Q: The target is a type II bacterial toxin-antitoxin system ParE-like toxin domain-containing protein from the Patescibacteria group.

Target sequence: MSEPENASYQIVTIPVSRQALKKLPLRIRKHLISAMEILKTDPYQTEELQPPWSGFRSLHSKYQNTQYRIVYEVDKTNSRVIIRYAATRENFYRDLRHLHLKPLVKNETSG

Starting nanobody, numbered sequentially along the chain: QVQLQESGGGLVQAGGSLRLSCAGSGRTSSILLTAWFRQAPGKEREFVSSITFPFSVTVYRDSVKGRFTIARDNAANAVYLQMNSLKPEDTAVYYCAARLRGSTYIYWGQGTQVTVSS

The predicted pose of the binder on its target:
Amino acid sequence: MSEPENASYQIVTIPVSRQALKKLPLRIRKHLISAMEILKTDPYQTEELQPPWSGFRSLHSKYQNTQYRIVYEVDKTNSRVIIRYAATRENFYRDLRHLHLKPLVKNETSG
Amino acid sequence: QVQLQESGGGLVQAGGSLRLSCAGSGRTSSILLTAWFRQAPGKEREFVSSITFPFSVTVYRDSVKGRFTIARDNAANAVYLQMNSLKPEDTAVYYCAARLRGSTYIYWGQGTQVTVSS
């Protein structure tokens, strides 16, 4: 059975996440963009974040000795992965609390 | 075109180790990403780990992080998955998959069985 479960997704950014990525050194930004490639194939392999960030997922990636996390939503209807933020592991939850993220995808219980 | 062949599966007791190999042939210089997926009976296929080319950027499923290591061997034209500290829940058919640059098409191997007893 050819690929019915592996629909291709487009990676998109929004102004906030685009700015967050631009603030990273170029080599780290390229690394994270490369890490995102798996999301085009399977954006659901990660677990959802715990409340209060239900509906968001994070992709984990290591560059040298620093761990990074990329927060995203899956817009299944439009086959898009919406990148919401990127941060080091150390800053991740602090930054999420300050951002007060609101889902852009209206999806209450389905992933 | 790319063809992928997995090997290295087998039966192992919990806590043991296995090393899976994914050998590629064909247009392998165009591979952007190689990934391992697994599927247990009655469950959906799930991602395990991936590595991109040429810089070897790795991603792991949370449940295998720290236990599994994906790596490439350019000389052997192969990608390996080292699986340590195996648990019964790791039991599945493991599939190698690849995507080529500029394509959304996924090439799949035939799969290799990993069974973790106890």

A: All structures and binding outcomes here are computed predictions, not experimental measurements.

Q: What does S50W do in the nanobody's CDR2?

A: It ranks far worse. Ser50 rests against the target's Ile38, whereas with tryptophan the model finds no reliable binding arrangement. The large ring probably cannot fit there.

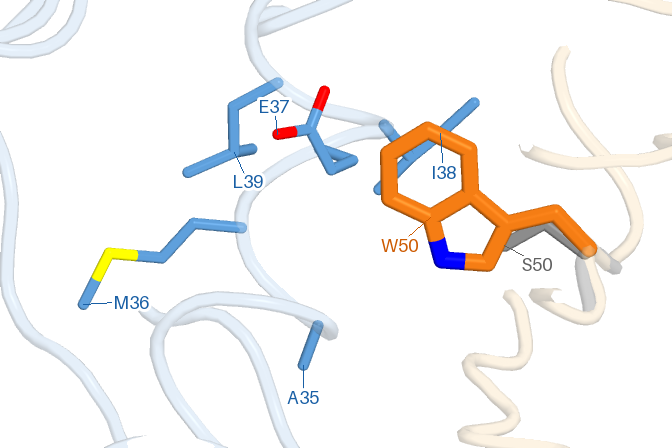
S50W on the parent's pose near target Glu37 and Ile38, with the old side chain gray, the new one orange and target residues blue. Only one of the repeated predictions is pictured each time, with dashes for its possible hydrogen bonds; only those that persist from model to model count as bonds in the text.

Q: And Y105R, in CDR3?

A: The modelled interface improves, making this the new parent. Tyr105 has no consistent contact, but Arg105 forms a hydrogen bond involving the backbone with the target's Asn6, so the benefit may reflect loop positioning more than charge. Meanwhile, the binder's Thr52 trades its hydrogen bond to target Ser34 for packing.

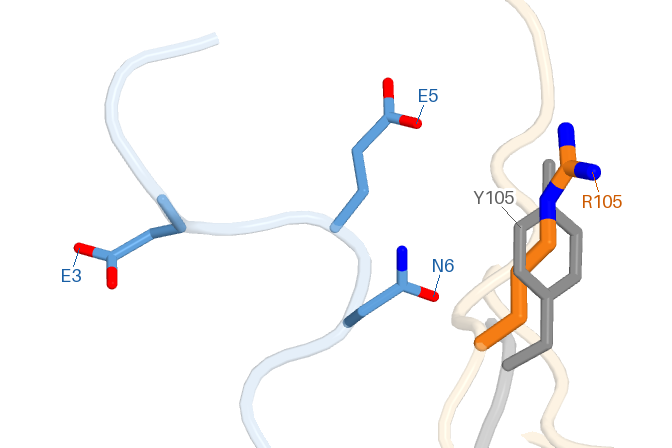
Y105R beside target Glu3, Glu5 and Asn6.

Q: How does T52N fare in CDR2?

A: This candidate is far less likely to bind, by the model. Thr52 lies against Ser34 and Glu37 on the target's helix, and asparagine leaves the pose uncertain. Both are polar, so threonine's compact, branched shape may be what matters.

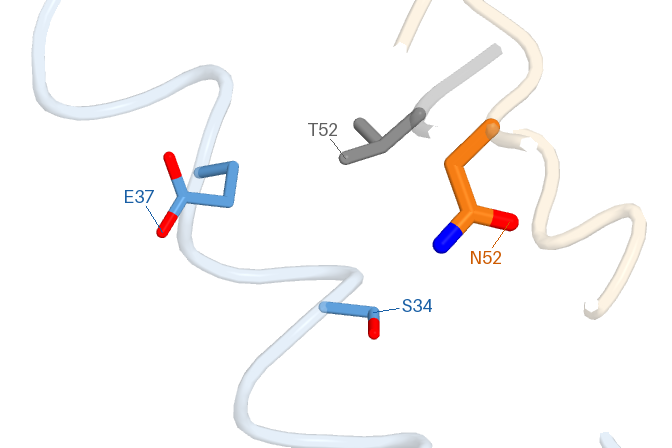
T52N with target Ser34 and Glu37.

Q: What about T58W, further along CDR2?

A: It is expected to be a much weaker binder. Thr58 only grazes the target's Ser61, yet the tryptophan candidate has no dependable pose. So little contact explains little, though the added bulk could disturb neighbouring binder residues.

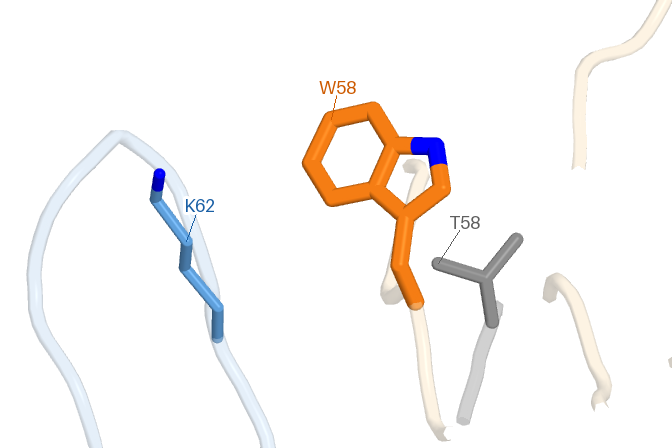
T58W near target Lys62.

Q: What happens with I106L in CDR3?

A: The modelled interface deteriorates sharply. Ile106 packs against target Glu5 and Thr41 and shares a backbone-to-backbone hydrogen bond with Glu5. Leucine keeps Thr41 and gains a backbone hydrogen bond to Asn6, but loses Glu5, while the binder's Arg105 loses its own bond to Asn6. Moving the side chain's branch point seems to misalign the two chains.

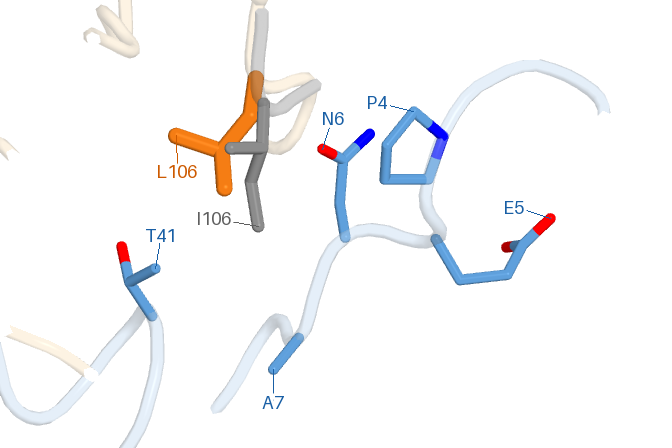
I106L among target Glu5, Asn6 and Thr41.

Q: And L33A/R105K, spanning CDR1 and CDR3?

A: The pair is predicted to weaken binding greatly. In the parent, Leu33 covers target Glu37 and Ile38, and Arg105 bonds to Asn6; the candidate cannot be placed with confidence. Alanine removes hydrophobic surface while lysine preserves charge, but their effects cannot be separated.

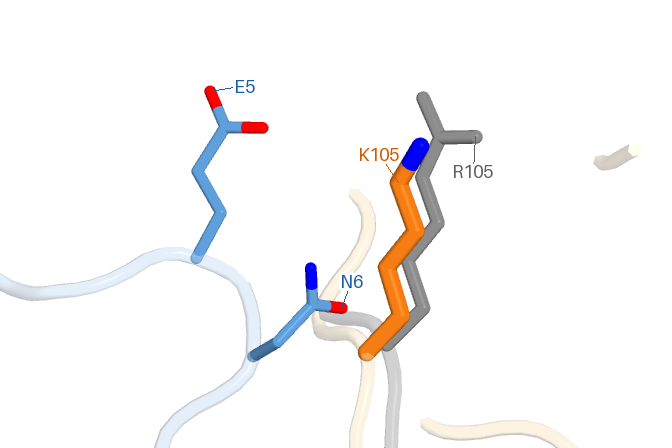
R105K on the parent's pose, near target Glu5 and Asn6.

Q: What comes of V57R in CDR2?

A: It ranks far below the parent. Val57 nestles against His31, Ser34 and Ala35 on the target's helix. Arginine yields no convincing complex, plausibly because a long, charged side chain suits this close packing poorly.

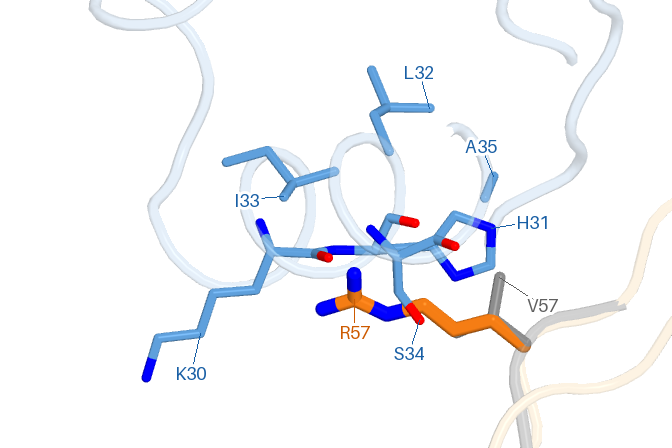
V57R on the parent's pose, by target His31, Ser34 and Ala35.

Q: How about R99F in CDR3?

A: The model rates it less likely to bind. Arg99 forms a salt bridge with target Glu37, hydrogen-bonds to that residue's backbone and to Thr41, and packs against Lys40 despite their like charges. Phenylalanine offers only packing on Glu37. The binder shifts, gaining framework contacts with target Thr41 and Asp42 but losing several from CDR2.

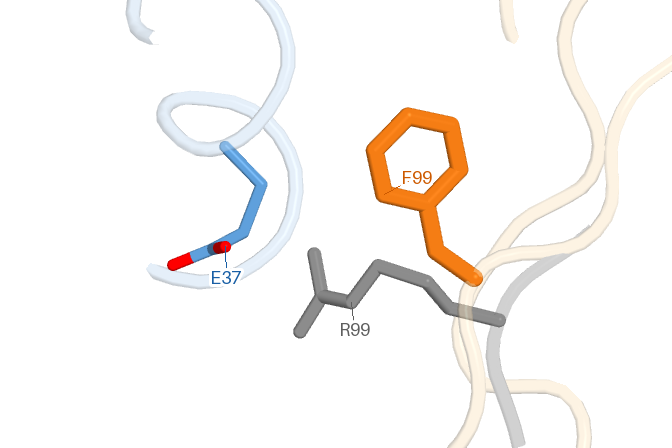
R99F near target Glu37, with the parent laid onto the new pose.

Q: What does F55L/T104S do, in CDR2 and CDR3?

A: It is expected to be a stronger binder and becomes the parent. Phe55 has no lasting contact, whereas Leu55 packs against target Lys30. Thr104 merely brushes the target's N-terminal loop, while Ser104 hydrogen-bonds to Asn6, packs on Ala7 and pairs with its backbone. The binder's Thr52 also regains its bond to Ser34, and Val59 packs against target Ile38. Either substitution, or both, could account for the gain.

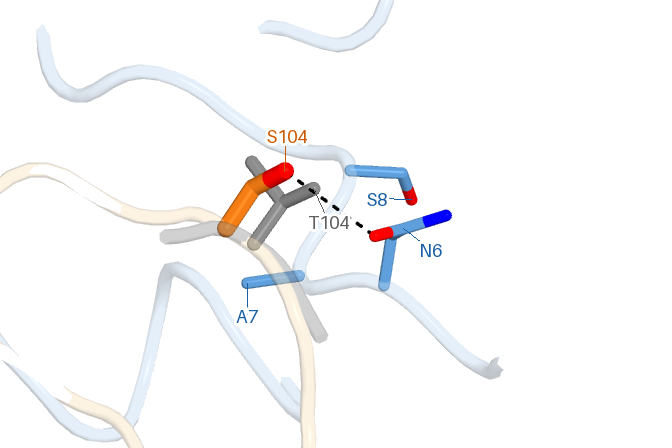
T104S alongside target Asn6, Ala7 and Ser8.

Q: And L33F in CDR1?

A: This candidate ranks much worse. Leu33 sits against target Glu37 and Ile38, and phenylalanine gives no trustworthy pose. Hydrophobicity alone appears insufficient, and the rigid ring may be too large.

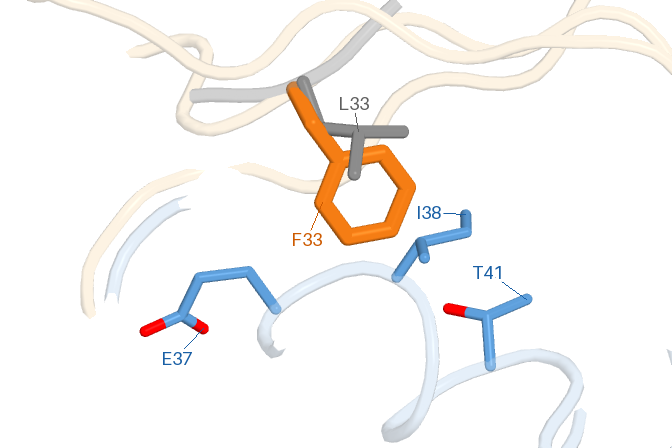
L33F with target Glu37, Ile38 and Thr41.

Q: What about T52L/V57N, both in CDR2?

A: Binding is predicted to weaken substantially, and no pose is well supported. Leucine removes the Thr52 hydroxyl that bonds to target Ser34, while asparagine puts a polar group where Val57 packs on His31, Ser34 and Ala35. Either might be responsible.

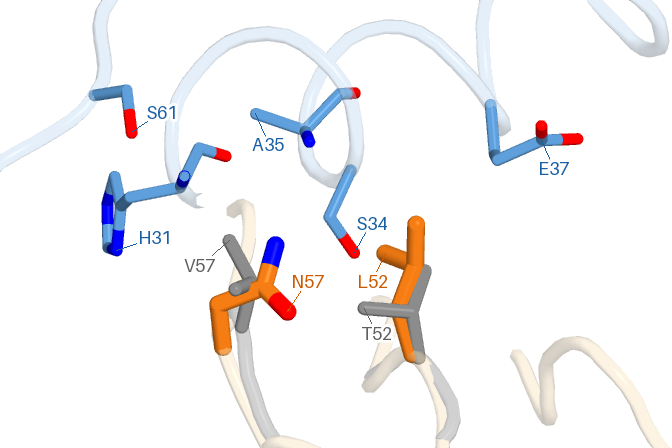
T52L/V57N on the parent's pose, near target His31, Ser34, Ala35 and Glu37.

Q: How does R99S fare?

A: The modelled interface deteriorates severely. Serine scarcely reaches target Glu37, giving up arginine's salt bridge, hydrogen bonds and packing on Ala7 and Lys40. The binder moves, its Ser104 loses the backbone pairing with Ala7, and its Asp62 approaches the like-charged target Glu47. Together with R99F, this suggests the position needs both reach and positive charge.

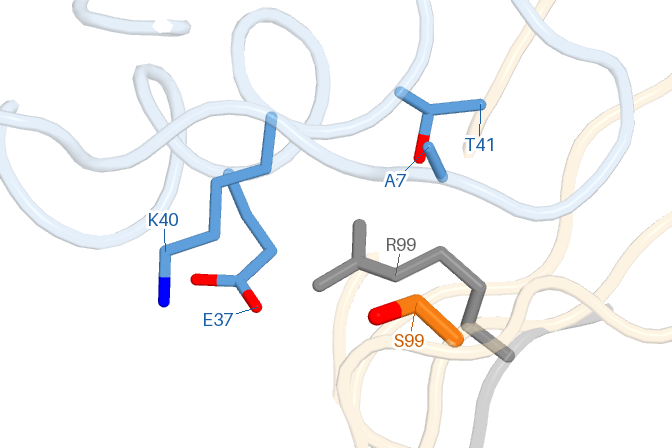
R99S with target Ala7, Glu37, Lys40 and Thr41.

Q: What follows from L32S in CDR1?

A: It is expected to bind more weakly. Leu32 packs against target Glu37, while serine makes no stable contact. The binder's Arg99 also loses its salt bridge and backbone bond to Glu37, along with its packing on Ala7. Leucine may therefore help hold that charge pair together.

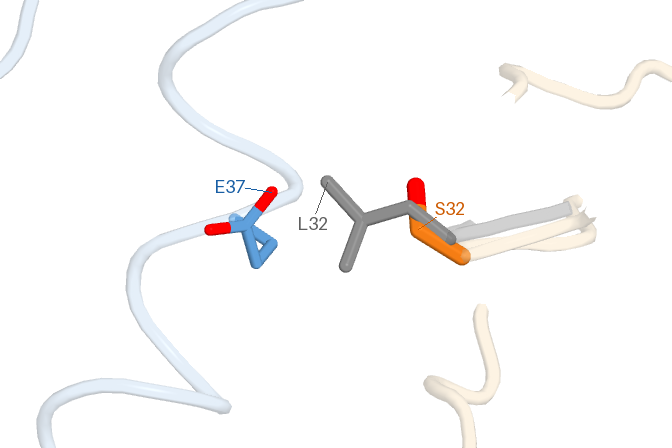
L32S next to target Glu37.

Q: And L55I/I106V?

A: By the model, this pair is much less likely to bind. Ile55 gives up leucine's packing on target Lys30 and only skims Ser34. Val106 still touches Glu5 and Asn6, but loses isoleucine's Ala7 contact and backbone bond with Glu5. Both sites lose contacts, so neither can be singled out.

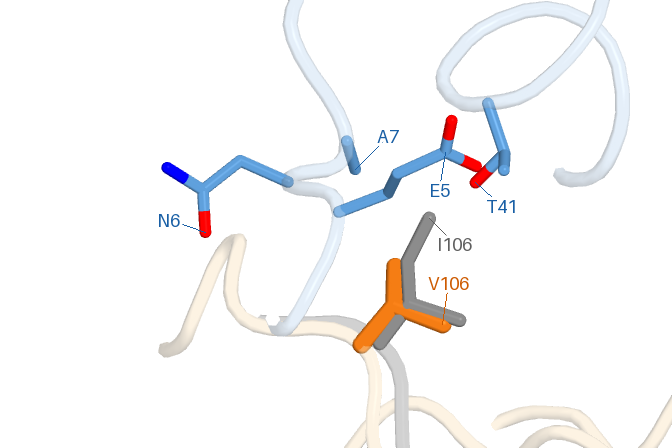
I106V near target Glu5, Asn6, Ala7 and Thr41.

Q: What does V59I do in CDR2?

A: It is predicted to strengthen binding and is carried forward. Val59 packs against target Ala35 and Ile38. Isoleucine keeps both and also reaches Leu59 on a target strand, so its extra carbon probably fills spare hydrophobic space.

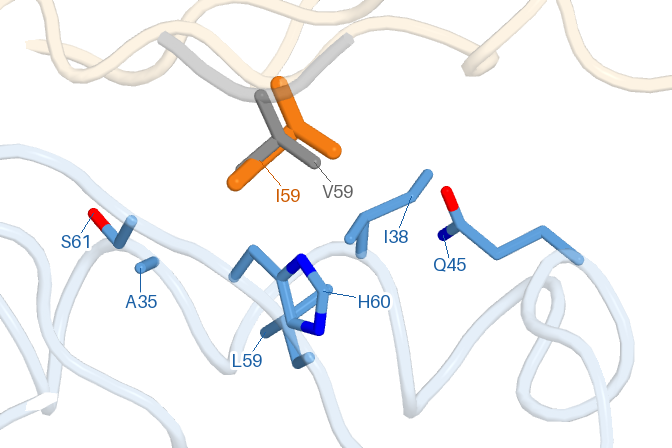
V59I among target Ala35, Ile38 and Leu59.

Q: How about S104D in CDR3?

A: It ranks about level with the parent, which is retained. Aspartate loses serine's packing on target Ala7 but preserves the backbone pairing, which may matter more here than the side chain.

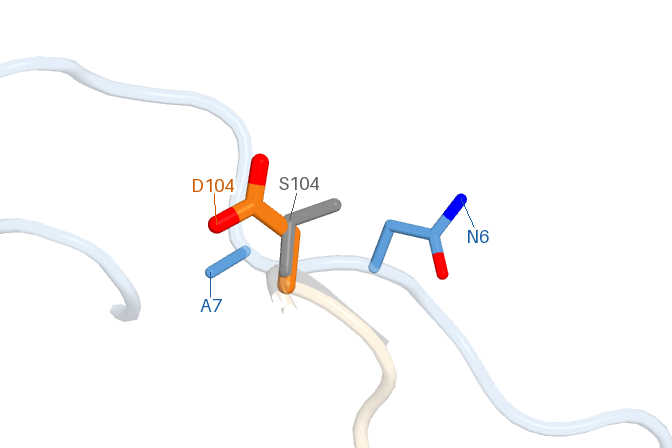
S104D beside target Asn6 and Ala7.

Q: What happens with V57D?

A: The candidate is expected to be a far weaker binder. Valine's packing on target His31, Ser34 and Ala35 gives way to an unresolved pose. Since arginine also fares badly, this spot seems to prefer a small nonpolar group to either charge.

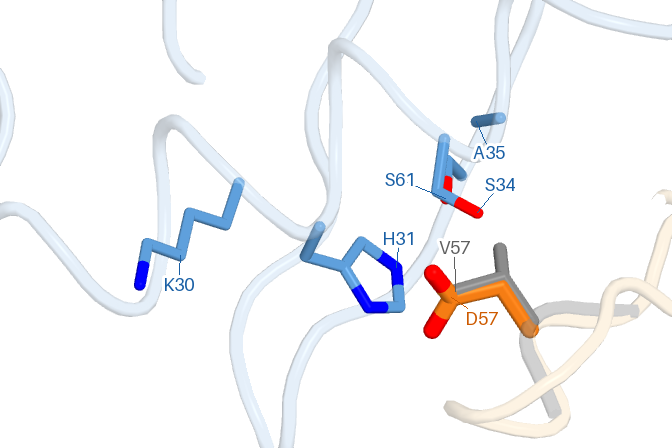
V57D on the parent's pose, near target His31, Ser34 and Ala35.

Q: And L55Y?

A: It ranks far worse. Tyrosine loses leucine's packing on target Lys30, and a new contact between the binder's Arg105 and target Pro4 does not compensate. Like the original phenylalanine, this ring finds no regular partner, suggesting that leucine's shape fits better.

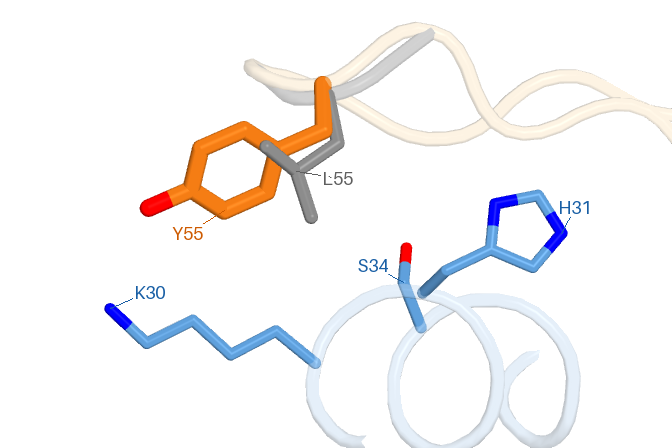
L55Y with target Lys30, His31 and Ser34.

Q: Which design is best overall?

A: The one carrying F55L/V59I/T104S/Y105R, which ranks far above the start and has a confidently predicted interface.

Final sequence: QVQLQESGGGLVQAGGSLRLSCAGSGRTSSILLTAWFRQAPGKEREFVSSITFPLSVTIYRDSVKGRFTIARDNAANAVYLQMNSLKPEDTAVYYCAARLRGSSRIYWGQGTQVTVSS

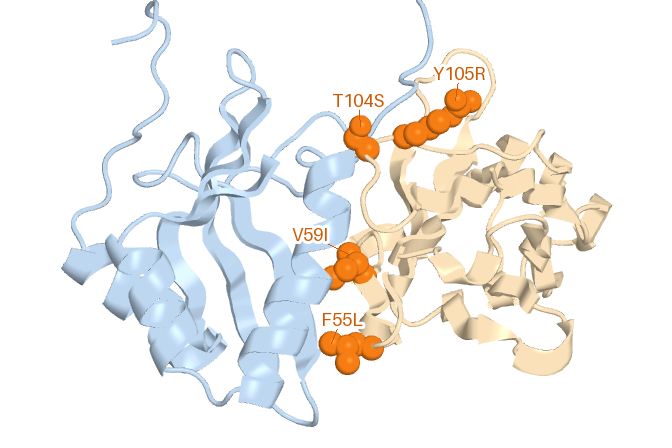
The final complex, with the target pale blue, the binder pale orange and the side chains that differ from the start as orange spheres.

Q: What does this target want from a binder?

A: The predictions favor closely fitted side chains along its helix. On the binder, that means Leu32 and Leu33 over target Glu37, small Ser50 against Ile38, Thr52 bonding to Ser34, and Val57 against His31, Ser34 and Ala35. Leu55 reaches Lys30, and Ile59 links the helix to the target's Leu59. Arg99 supplies the long, positive partner for Glu37.

Along the target's N-terminal loop, they favor backbone pairing from binder positions 104 and 106, with serine or aspartate at 104, arginine over tyrosine at 105, and isoleucine at 106. They disfavor aromatic rings at binder positions 33, 50, 55 and 58, charge at 57, asparagine at 52, and replacements for Leu32 or Arg99 that give up their hold on Glu37.